Substitutions in a nanobody against a Paenibacillus NTF2 family protein

The starting design is a 116-residue nanobody, modelled with all three CDR loops against a nuclear transport factor 2 family protein from Paenibacillus. Every structure and outcome here is a computed prediction, unverified by experiment.

Target sequence: MVDVQLFLRRYNEVWNEPDAERRRRRIAELWTEEGAHYMETNAFVGHVAIEDRIRSTYERYVGTGEYIFEIDSSFNYHHDAVRLRWFMVPQSGGNVVAAGTVFILLDQYGRIQTDYQFSDAI

Starting nanobody: EVQLVESGGGQVETGGSLRLSCQASGSLSDLSRVAWFRQRPGKEREFVATIFIAYGSTTYGSSVKGRFTISRDNAKSTVYLQMNSLKPEDTAVYYCYAREGLGHSWGQGTQVTVSS

Structure prediction before any mutation:
Amino acid sequence: MVDVQLFLRRYNEVWNEPDAERRRRRIAELWTEEGAHYMETNAFVGHVAIEDRIRSTYERYVGTGEYIFEIDSSFNYHHDAVRLRWFMVPQSGGNVVAAGTVFILLDQYGRIQTDYQFSDAI
Amino acid sequence: EVQLVESGGGQVETGGSLRLSCQASGSLSDLSRVAWFRQRPGKEREFVATIFIAYGSTTYGSSVKGRFTISRDNAKSTVYLQMNSLKPEDTAVYYCYAREGLGHSWGQGTQVTVSS
């Protein structure tokens, strides 16, 4: 049985994780070994590429103390696919500065085979 | 628009404890995140603690980690801040903050004063 709530918690946490070793471990738990993370113009395949992507995003936005990533309380899940909304918000509180959608395809063990990240207008 | 009402502030001695409450006007399940911020005298408002409602994840500011605990009671639509081992530097107005979709709300604040 896939524990979707635990999956979503770990997914949200990994984008805000300051410790490199914990981040690498979480990525290995979240994505399959050949898992693919797709953005509009980029693809990141495998744990190393995905870790580099998440680390650089963390350093650019969260590690500076400026922002935090969150996911919406509502999500959709059926047939091993998750659709969720994400937000980038100031750590100081205030208006959302970026938002989007992630579409996630899970394997039978609840690990990400493919996820597609979209930016949305706000 | 969610309305937030804080309560539980007051005076306490150094080393003491207080529990703050933030009651939301609707279901907590409509919110993505509830947080506590504080504003110390002469300082900018600063982050204290966050709970991500759907998943229960929590994070804390470095100055309060290990001493403060954020929690919730879904049936009462309430989020709590348990503050233990209080210090004079914890004296501040504490604000509840909630995120819903693209929007957010702040409570009016509740004063906490820690005497030496």

Numbering runs sequentially along each chain rather than following an antibody scheme. In CDR1, Ser32 hydrogen-bonds to the target's Glu70, which also forms salt bridges with the binder's Arg33 and Arg99. In CDR2, Phe52, Tyr55 and Ser57 lie against a target helix bearing Leu8, Arg9, Asn12 and Glu13. CDR3 covers the target's Phe87, Val89 and Val96 and, with framework residues Phe37 and Trp106, meets the target loop around Gly94. Each mutant is compared with the working design, the best so far.

Q: Briefly, what does Tyr55Asp/His104Phe do to predicted binding?

A: It impairs it greatly. Tyr55 in CDR2 rests against the target's Leu8, Arg9 and Ile71, and His104 in CDR3 against its Gly94 and Asn95. The mutant has no reliable placement. A small, charged aspartate may be a poor cover for leucine and isoleucine, but either substitution could be responsible.

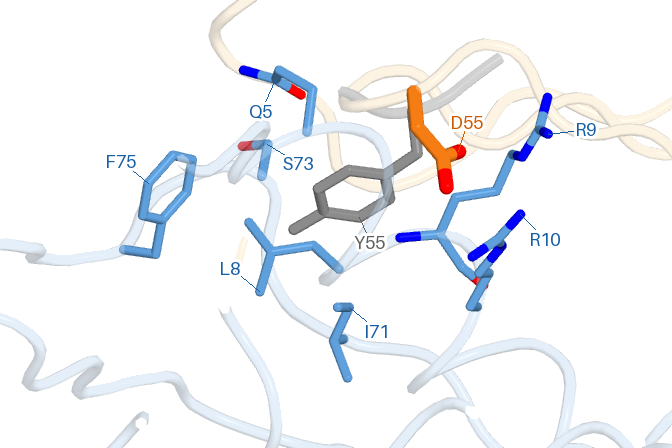
Tyr55Asp on the earlier pose near target Leu8, Arg9 and Ile71, with the old side chain gray, the new one orange and target residues blue. Here and below, any dashes link polar atoms that lie close in one sampled model; the text goes by what most predictions agree on, which may be fewer bonds.

Q: Is Leu102Pro predicted to bind better than the working design, worse, or the same?

A: Worse. Leu102 in CDR3 lies on the target's hydrophobic Phe87 and Val96, and with proline the model cannot settle on a pose. Proline has less reach and restricts the backbone, so it may distort the loop.

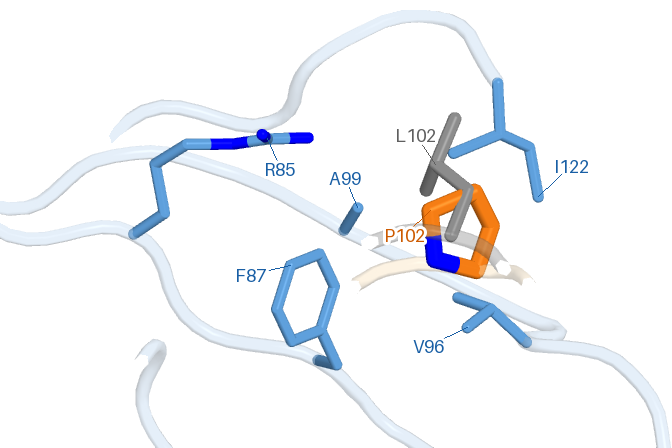
Leu102Pro on the earlier pose, near target Phe87 and Val96.

Q: Is modelled binding better after Leu102Asp/His104Lys, or not?

A: Not better; it is about unchanged, although the nanobody sits differently. Asp102 leaves the target's Phe87 and Val96 and hydrogen-bonds to its Ser73, close to the like charge of its Asp72. Lys104 finds no lasting partner. This is a different arrangement, so it says little about whether the original site tolerates charge. Neither substitution is kept.

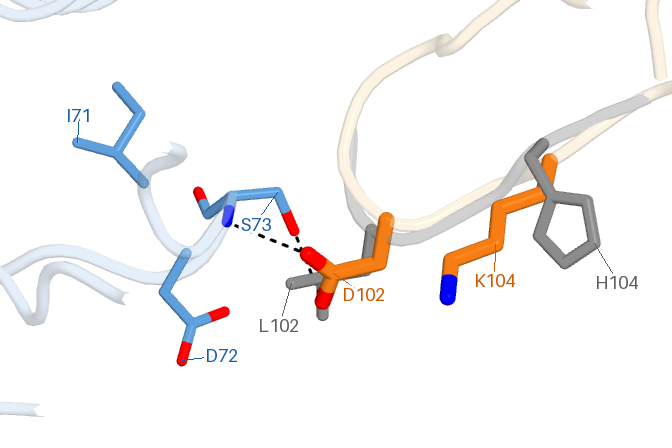
Leu102Asp/His104Lys near target Ile71, Asp72 and Ser73, with the old binder laid onto the new pose.

Q: How does Tyr55Gln/Ser57Asp fare against the target in the prediction?

A: It fares worse, and its position is uncertain. Glutamine removes the ring that meets the target's Leu8 and Ile71. Ser57 hydrogen-bonds to the target's Glu13, which an aspartate would probably repel. The two effects cannot be separated.

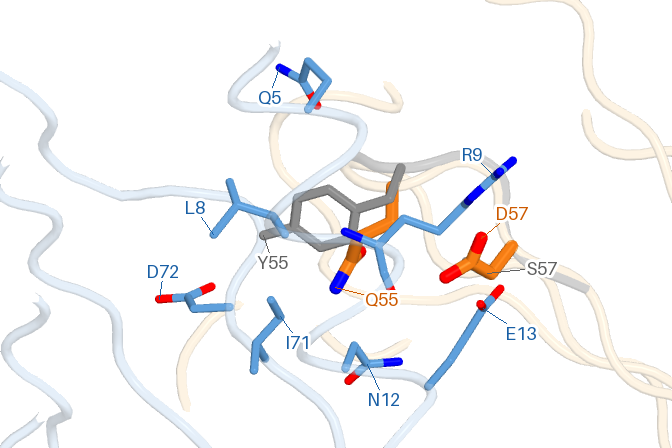
Tyr55Gln/Ser57Asp on the earlier pose, near target Leu8, Arg9, Glu13 and Ile71.

Q: Is Tyr55Phe a neutral change as far as predicted binding goes?

A: Yes, roughly neutral. Phenylalanine retains the contacts with the target's Leu8, Arg9 and Ile71 and adds its Asn12. Elsewhere, the binder's Leu102 reaches target Ile122, while Ser57 loses its hydrogen bond to target Glu13. The ring seems to matter more than the hydroxyl here. The working design keeps tyrosine.

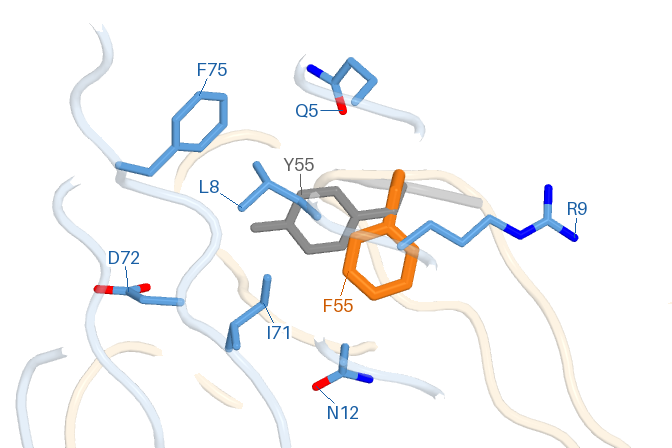
Tyr55Phe beside target Leu8, Arg9, Asn12 and Ile71.

Q: Leu31Ala/Arg33Asp, and the effect on computed binding?

A: It impairs it severely, leaving no dependable pose. In CDR1, Leu31 only grazes the target's Ser73, while Arg33 pairs with its Glu70. Aspartate would put acid against acid, a plausible cause, though shrinking the leucine may also unsettle the loop.

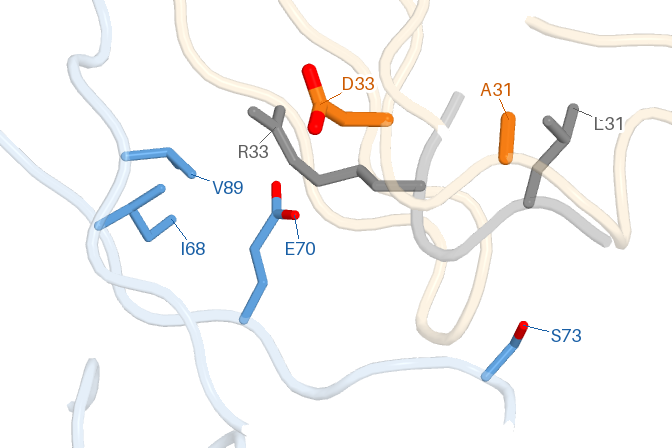
Leu31Ala/Arg33Asp near target Glu70 and Ser73.

Q: Does Tyr97Leu/Arg99Trp come out better, worse, or the same in the model?

A: Far worse. In CDR3, Tyr97 hydrogen-bonds to the backbone of the target's Gly94, and Arg99 lies along its Val89 while pairing with its Glu70. Leucine's side chain cannot make that hydrogen bond, and tryptophan is bulky and uncharged. Either may explain why no convincing complex emerges.

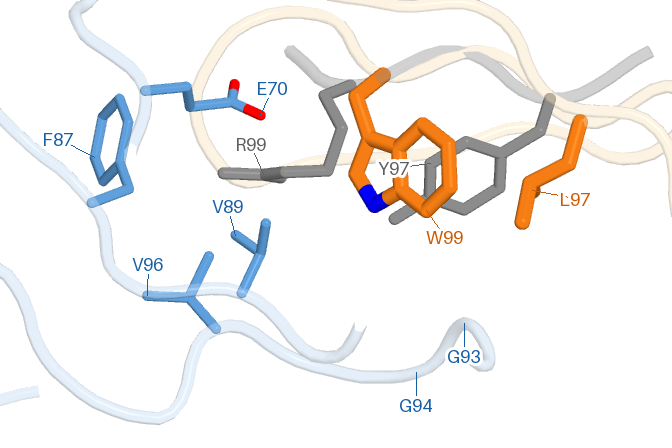
Tyr97Leu/Arg99Trp near target Glu70, Val89, Gly93 and Gly94.

Q: Is binding expected to be better after Ser57Ile/Arg99Ala?

A: No, it is worse, and the placement is unresolved. Isoleucine cannot replace serine's hydrogen bond to the target's Glu13, and alanine lacks arginine's reach toward its Glu70 and Val89. Tyr55Phe loses that same hydrogen bond at no net cost, which makes Arg99Ala the likelier cause, though unproven.

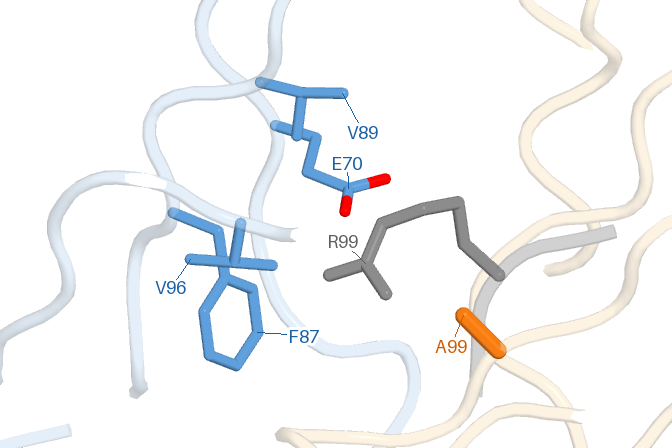
Arg99Ala near target Glu70 and Val89.

Q: How is Gly101Thr predicted to fare?

A: It fares much worse, with no trustworthy pose. Gly101 in CDR3 merely brushes the target's Phe87 and Val96, so lost contacts hardly explain this. The loop may need a backbone shape that favors glycine, or there may be no room for a side chain.

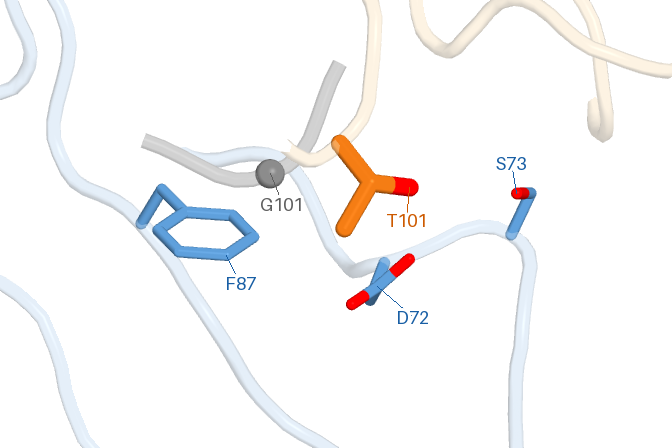
Gly101Thr near target Asp72, Ser73 and Phe87.

Q: Is Tyr55Ile/Arg99Phe neutral for modelled binding?

A: No, it is strongly detrimental, and the model cannot place the mutant with confidence. Isoleucine is hydrophobic but lacks the flat ring that lies against the target's Leu8 and Arg9. Phenylalanine lacks the flexible chain and charged tip that arginine offers the target's Val89 and Glu70. The blame cannot be divided.

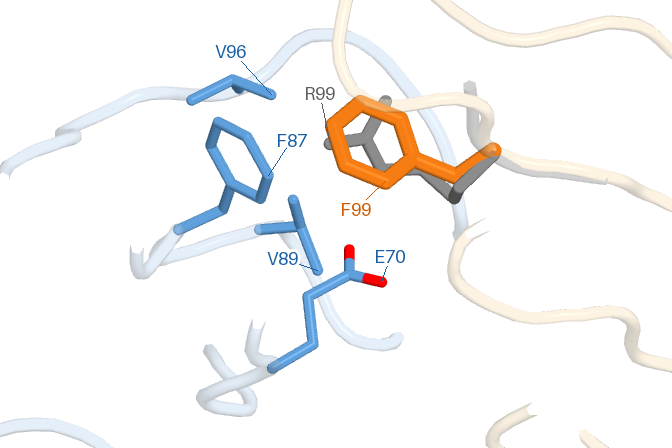
Arg99Phe on the earlier pose, near target Glu70, Phe87 and Val89.

Q: Briefly, what happens to predicted binding with Leu31Gln?

A: It is impaired, and the pose becomes doubtful. Leu31 has only slight contact with the target's Ser73, so the interface offers little explanation. Its hydrophobic side chain may help hold CDR1 in shape, which would also fit the result for Leu31Ala/Arg33Asp.

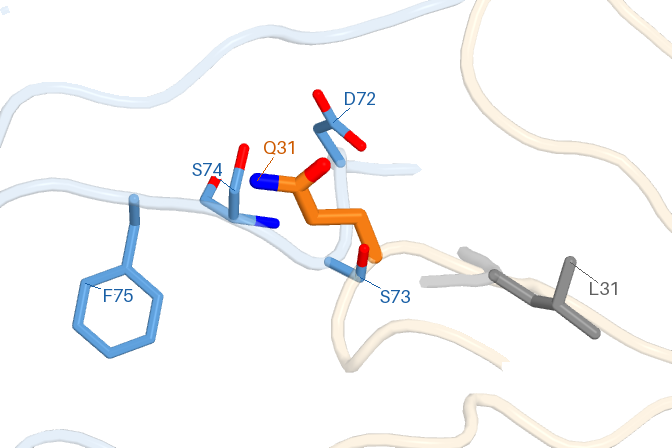
Leu31Gln on the earlier pose, near target Asp72, Ser73 and Phe75.

Q: Is Phe52Lys/Ala54Leu predicted to be better, worse, or the same?

A: Better. In CDR2, Ala54 scarcely reaches the target, whereas leucine settles against its Ser73 and Phe75. Lys52 gives up phenylalanine's packing against the target's Asn12 and Glu70, keeping just a light touch on Asn12. The binder's Leu102 gains target Ile122, while Phe37 loses target Gln91 and Ser57 its hydrogen bond to target Glu13. The added hydrophobic contact may drive the gain, though neither substitution is tested alone. Both enter the working design.

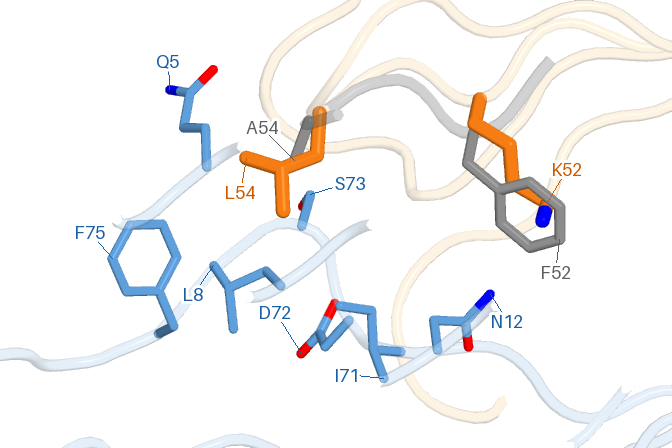
Phe52Lys/Ala54Leu near target Leu8, Asn12, Ser73 and Phe75.

Q: Is computed binding better after Asp30Thr, or not?

A: Better, yes, and it is carried forward. At this CDR1 position both residues only skim the target's Ser73, so the contacts do not explain the gain. Removing a negative charge from a loop that faces the target's Glu70 and Asp72 may help.

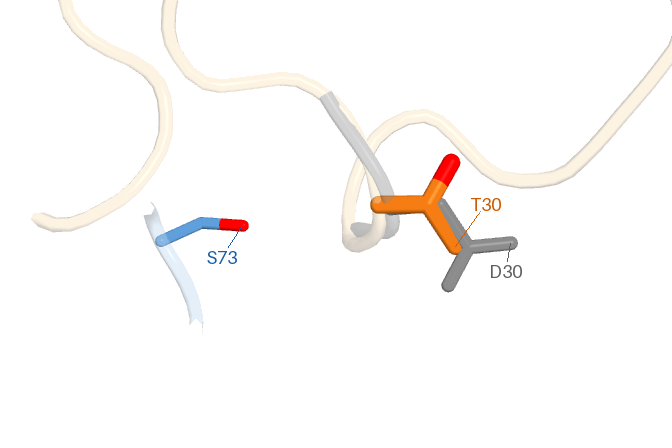
Asp30Thr beside target Ser73.

Q: How does Arg33Val fare in the prediction?

A: It fares better, and is kept. Valine trades the salt bridge with the target's Glu70 for simple packing against it. The binder's Ser32 shifts from hydrogen-bonding to Glu70 to touching target Asp72. Arg99 loses its packing against Glu70 but gains a hydrogen bond to the backbone of target Gly94, and Leu102 loses target Ile122. Position 33 evidently needs no positive charge, and a compact residue may ease crowding around the glutamate.

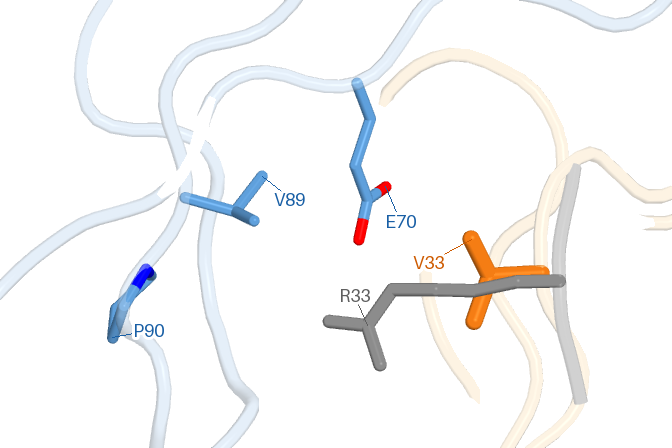
Arg33Val near target Glu70, Val89 and Pro90.

Q: Is Ser32Tyr/His104Gln a neutral change for predicted binding?

A: No, it is beneficial, and both substitutions join the working design. Where Ser32 touches just the target's Asp72, tyrosine spreads across its Glu70, Ile71, Asp72 and Phe87. Gln104 turns histidine's packing into hydrogen bonds with the target's Asn95 and Gly94 backbone. The binder's Lys52 takes over the Glu70 salt bridge from Arg99, Leu102 regains target Ile122, and Ser29 loses a backbone hydrogen bond to target Ser73. Broader coverage and new hydrogen bonds could both contribute.

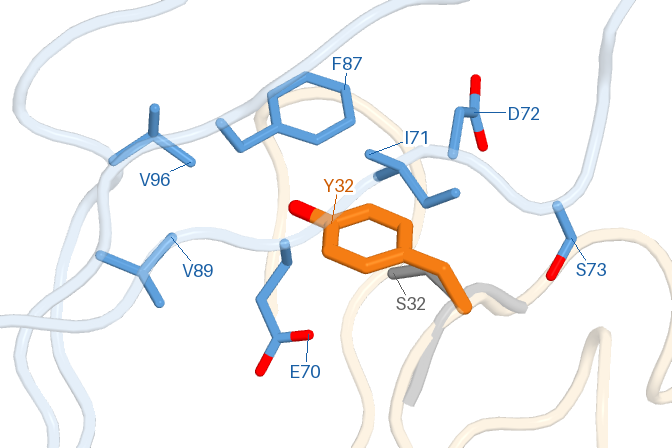
Ser32Tyr near target Glu70, Ile71, Asp72 and Phe87.

Q: Tyr32Leu/Tyr55Phe, and the effect on modelled binding?

A: It impairs it sharply, and no firm pose is found. Leucine probably cannot span the target surface from Glu70 to Phe87 as the ring does. Tyr55Phe is about neutral in the starting design, which points toward position 32. However, Tyr55 now hydrogen-bonds to the target's Asn12, so its hydroxyl may matter here.

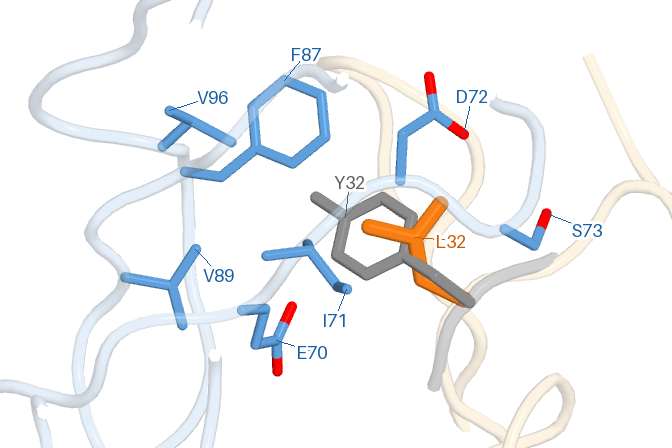
Tyr32Leu near target Glu70, Ile71, Asp72 and Phe87.

Q: Is Leu31Tyr/Tyr32Trp expected to bind better, worse, or the same?

A: Far worse. Trp32 still covers the target's Glu70, Ile71 and Asp72, and hydrogen-bonds to Glu70, but misses its Phe87. Tyr31 loses the backbone hydrogen bond that Leu31 makes to target Ser73. The binder's Leu54 slips from target Leu8 and Ser73 toward Gln5, Tyr55 loses its bond to target Asn12, and the binder's Glu100 approaches the like-charged target Asp72. A new contact between binder Phe37 and target Gly93 does not compensate. The added bulk seems to disturb the fit well beyond CDR1.

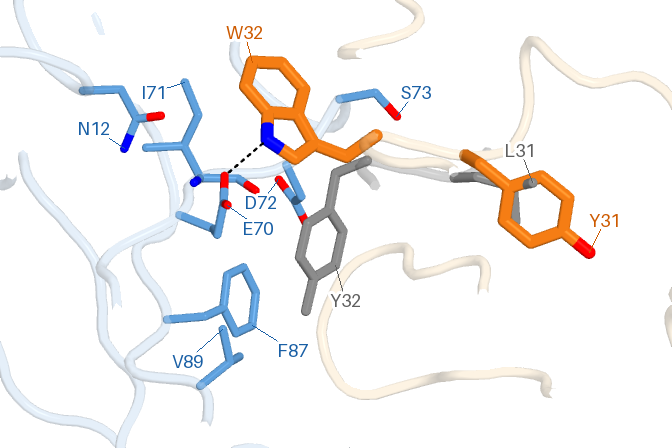
Leu31Tyr/Tyr32Trp near target Glu70, Asp72, Ser73 and Phe87.

Q: Is predicted binding better after Gly101Tyr/Leu102Phe?

A: No, it is much worse, with no credible placement. Leu102 fits against the target's Phe87, Val96 and Ile122, with Gly101 lightly touching the first two, and two rings may overfill this space. Gly101Thr alone is already very damaging, so losing glycine could suffice, leaving phenylalanine's own effect unknown.

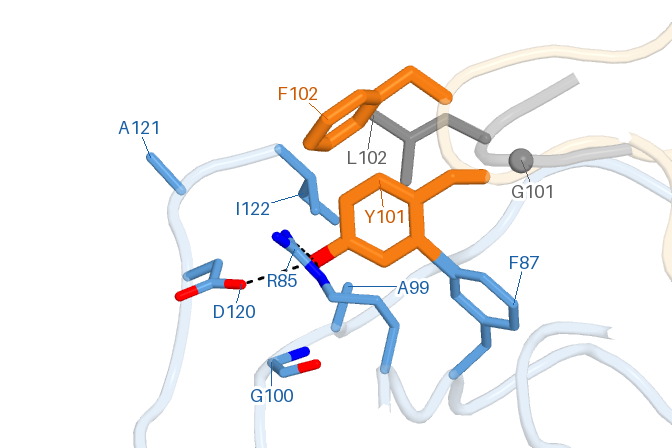
Gly101Tyr/Leu102Phe near target Arg85, Phe87, Ala99 and Ile122.

The best design overall carries Asp30Thr/Ser32Tyr/Arg33Val/Phe52Lys/Ala54Leu/His104Gln. It is predicted to bind far better than the start, with a confidently modelled interface.

Final nanobody: EVQLVESGGGQVETGGSLRLSCQASGSLSTLYVVAWFRQRPGKEREFVATIKILYGSTTYGSSVKGRFTISRDNAKSTVYLQMNSLKPEDTAVYYCYAREGLGQSWGQGTQVTVSS

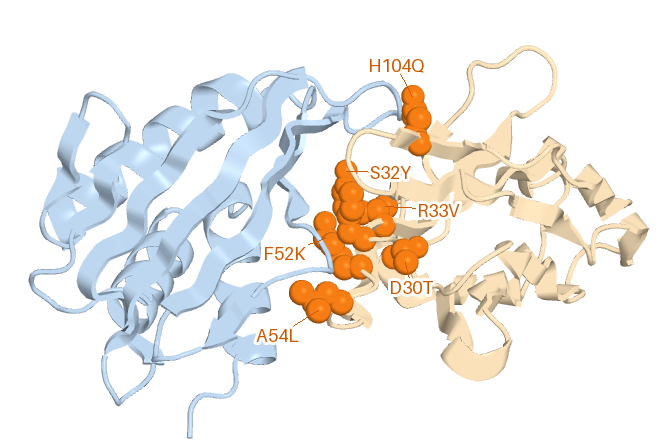
The whole final complex, with the target pale blue, the binder pale orange and side chains that differ from the start as orange spheres.

What does this target want from a binder? The predictions favor hydrophobic cover with well-placed polar partners, though several positions are only tested in pairs. Binder Tyr32 spans the target's Glu70, Ile71, Asp72 and Phe87, with compact Val33 and positive Lys52 also meeting Glu70. Leu54 covers the target's Leu8 and Phe75, and an aromatic ring at binder position 55 lies against its Arg9 and Ile71. Leu102 suits the target's Phe87, Val96 and Ile122, while Tyr97, Arg99 and Gln104 donate hydrogen bonds to the backbone of its Gly94.

The predictions also favor keeping the binder's Leu31 and Gly101, perhaps for loop shape, and threonine over aspartate at position 30. They argue against binder acids facing the target's Glu13 or Glu70, proline at position 102, extra bulk at 31 and 32 together, and replacing Arg99 with a nonpolar residue.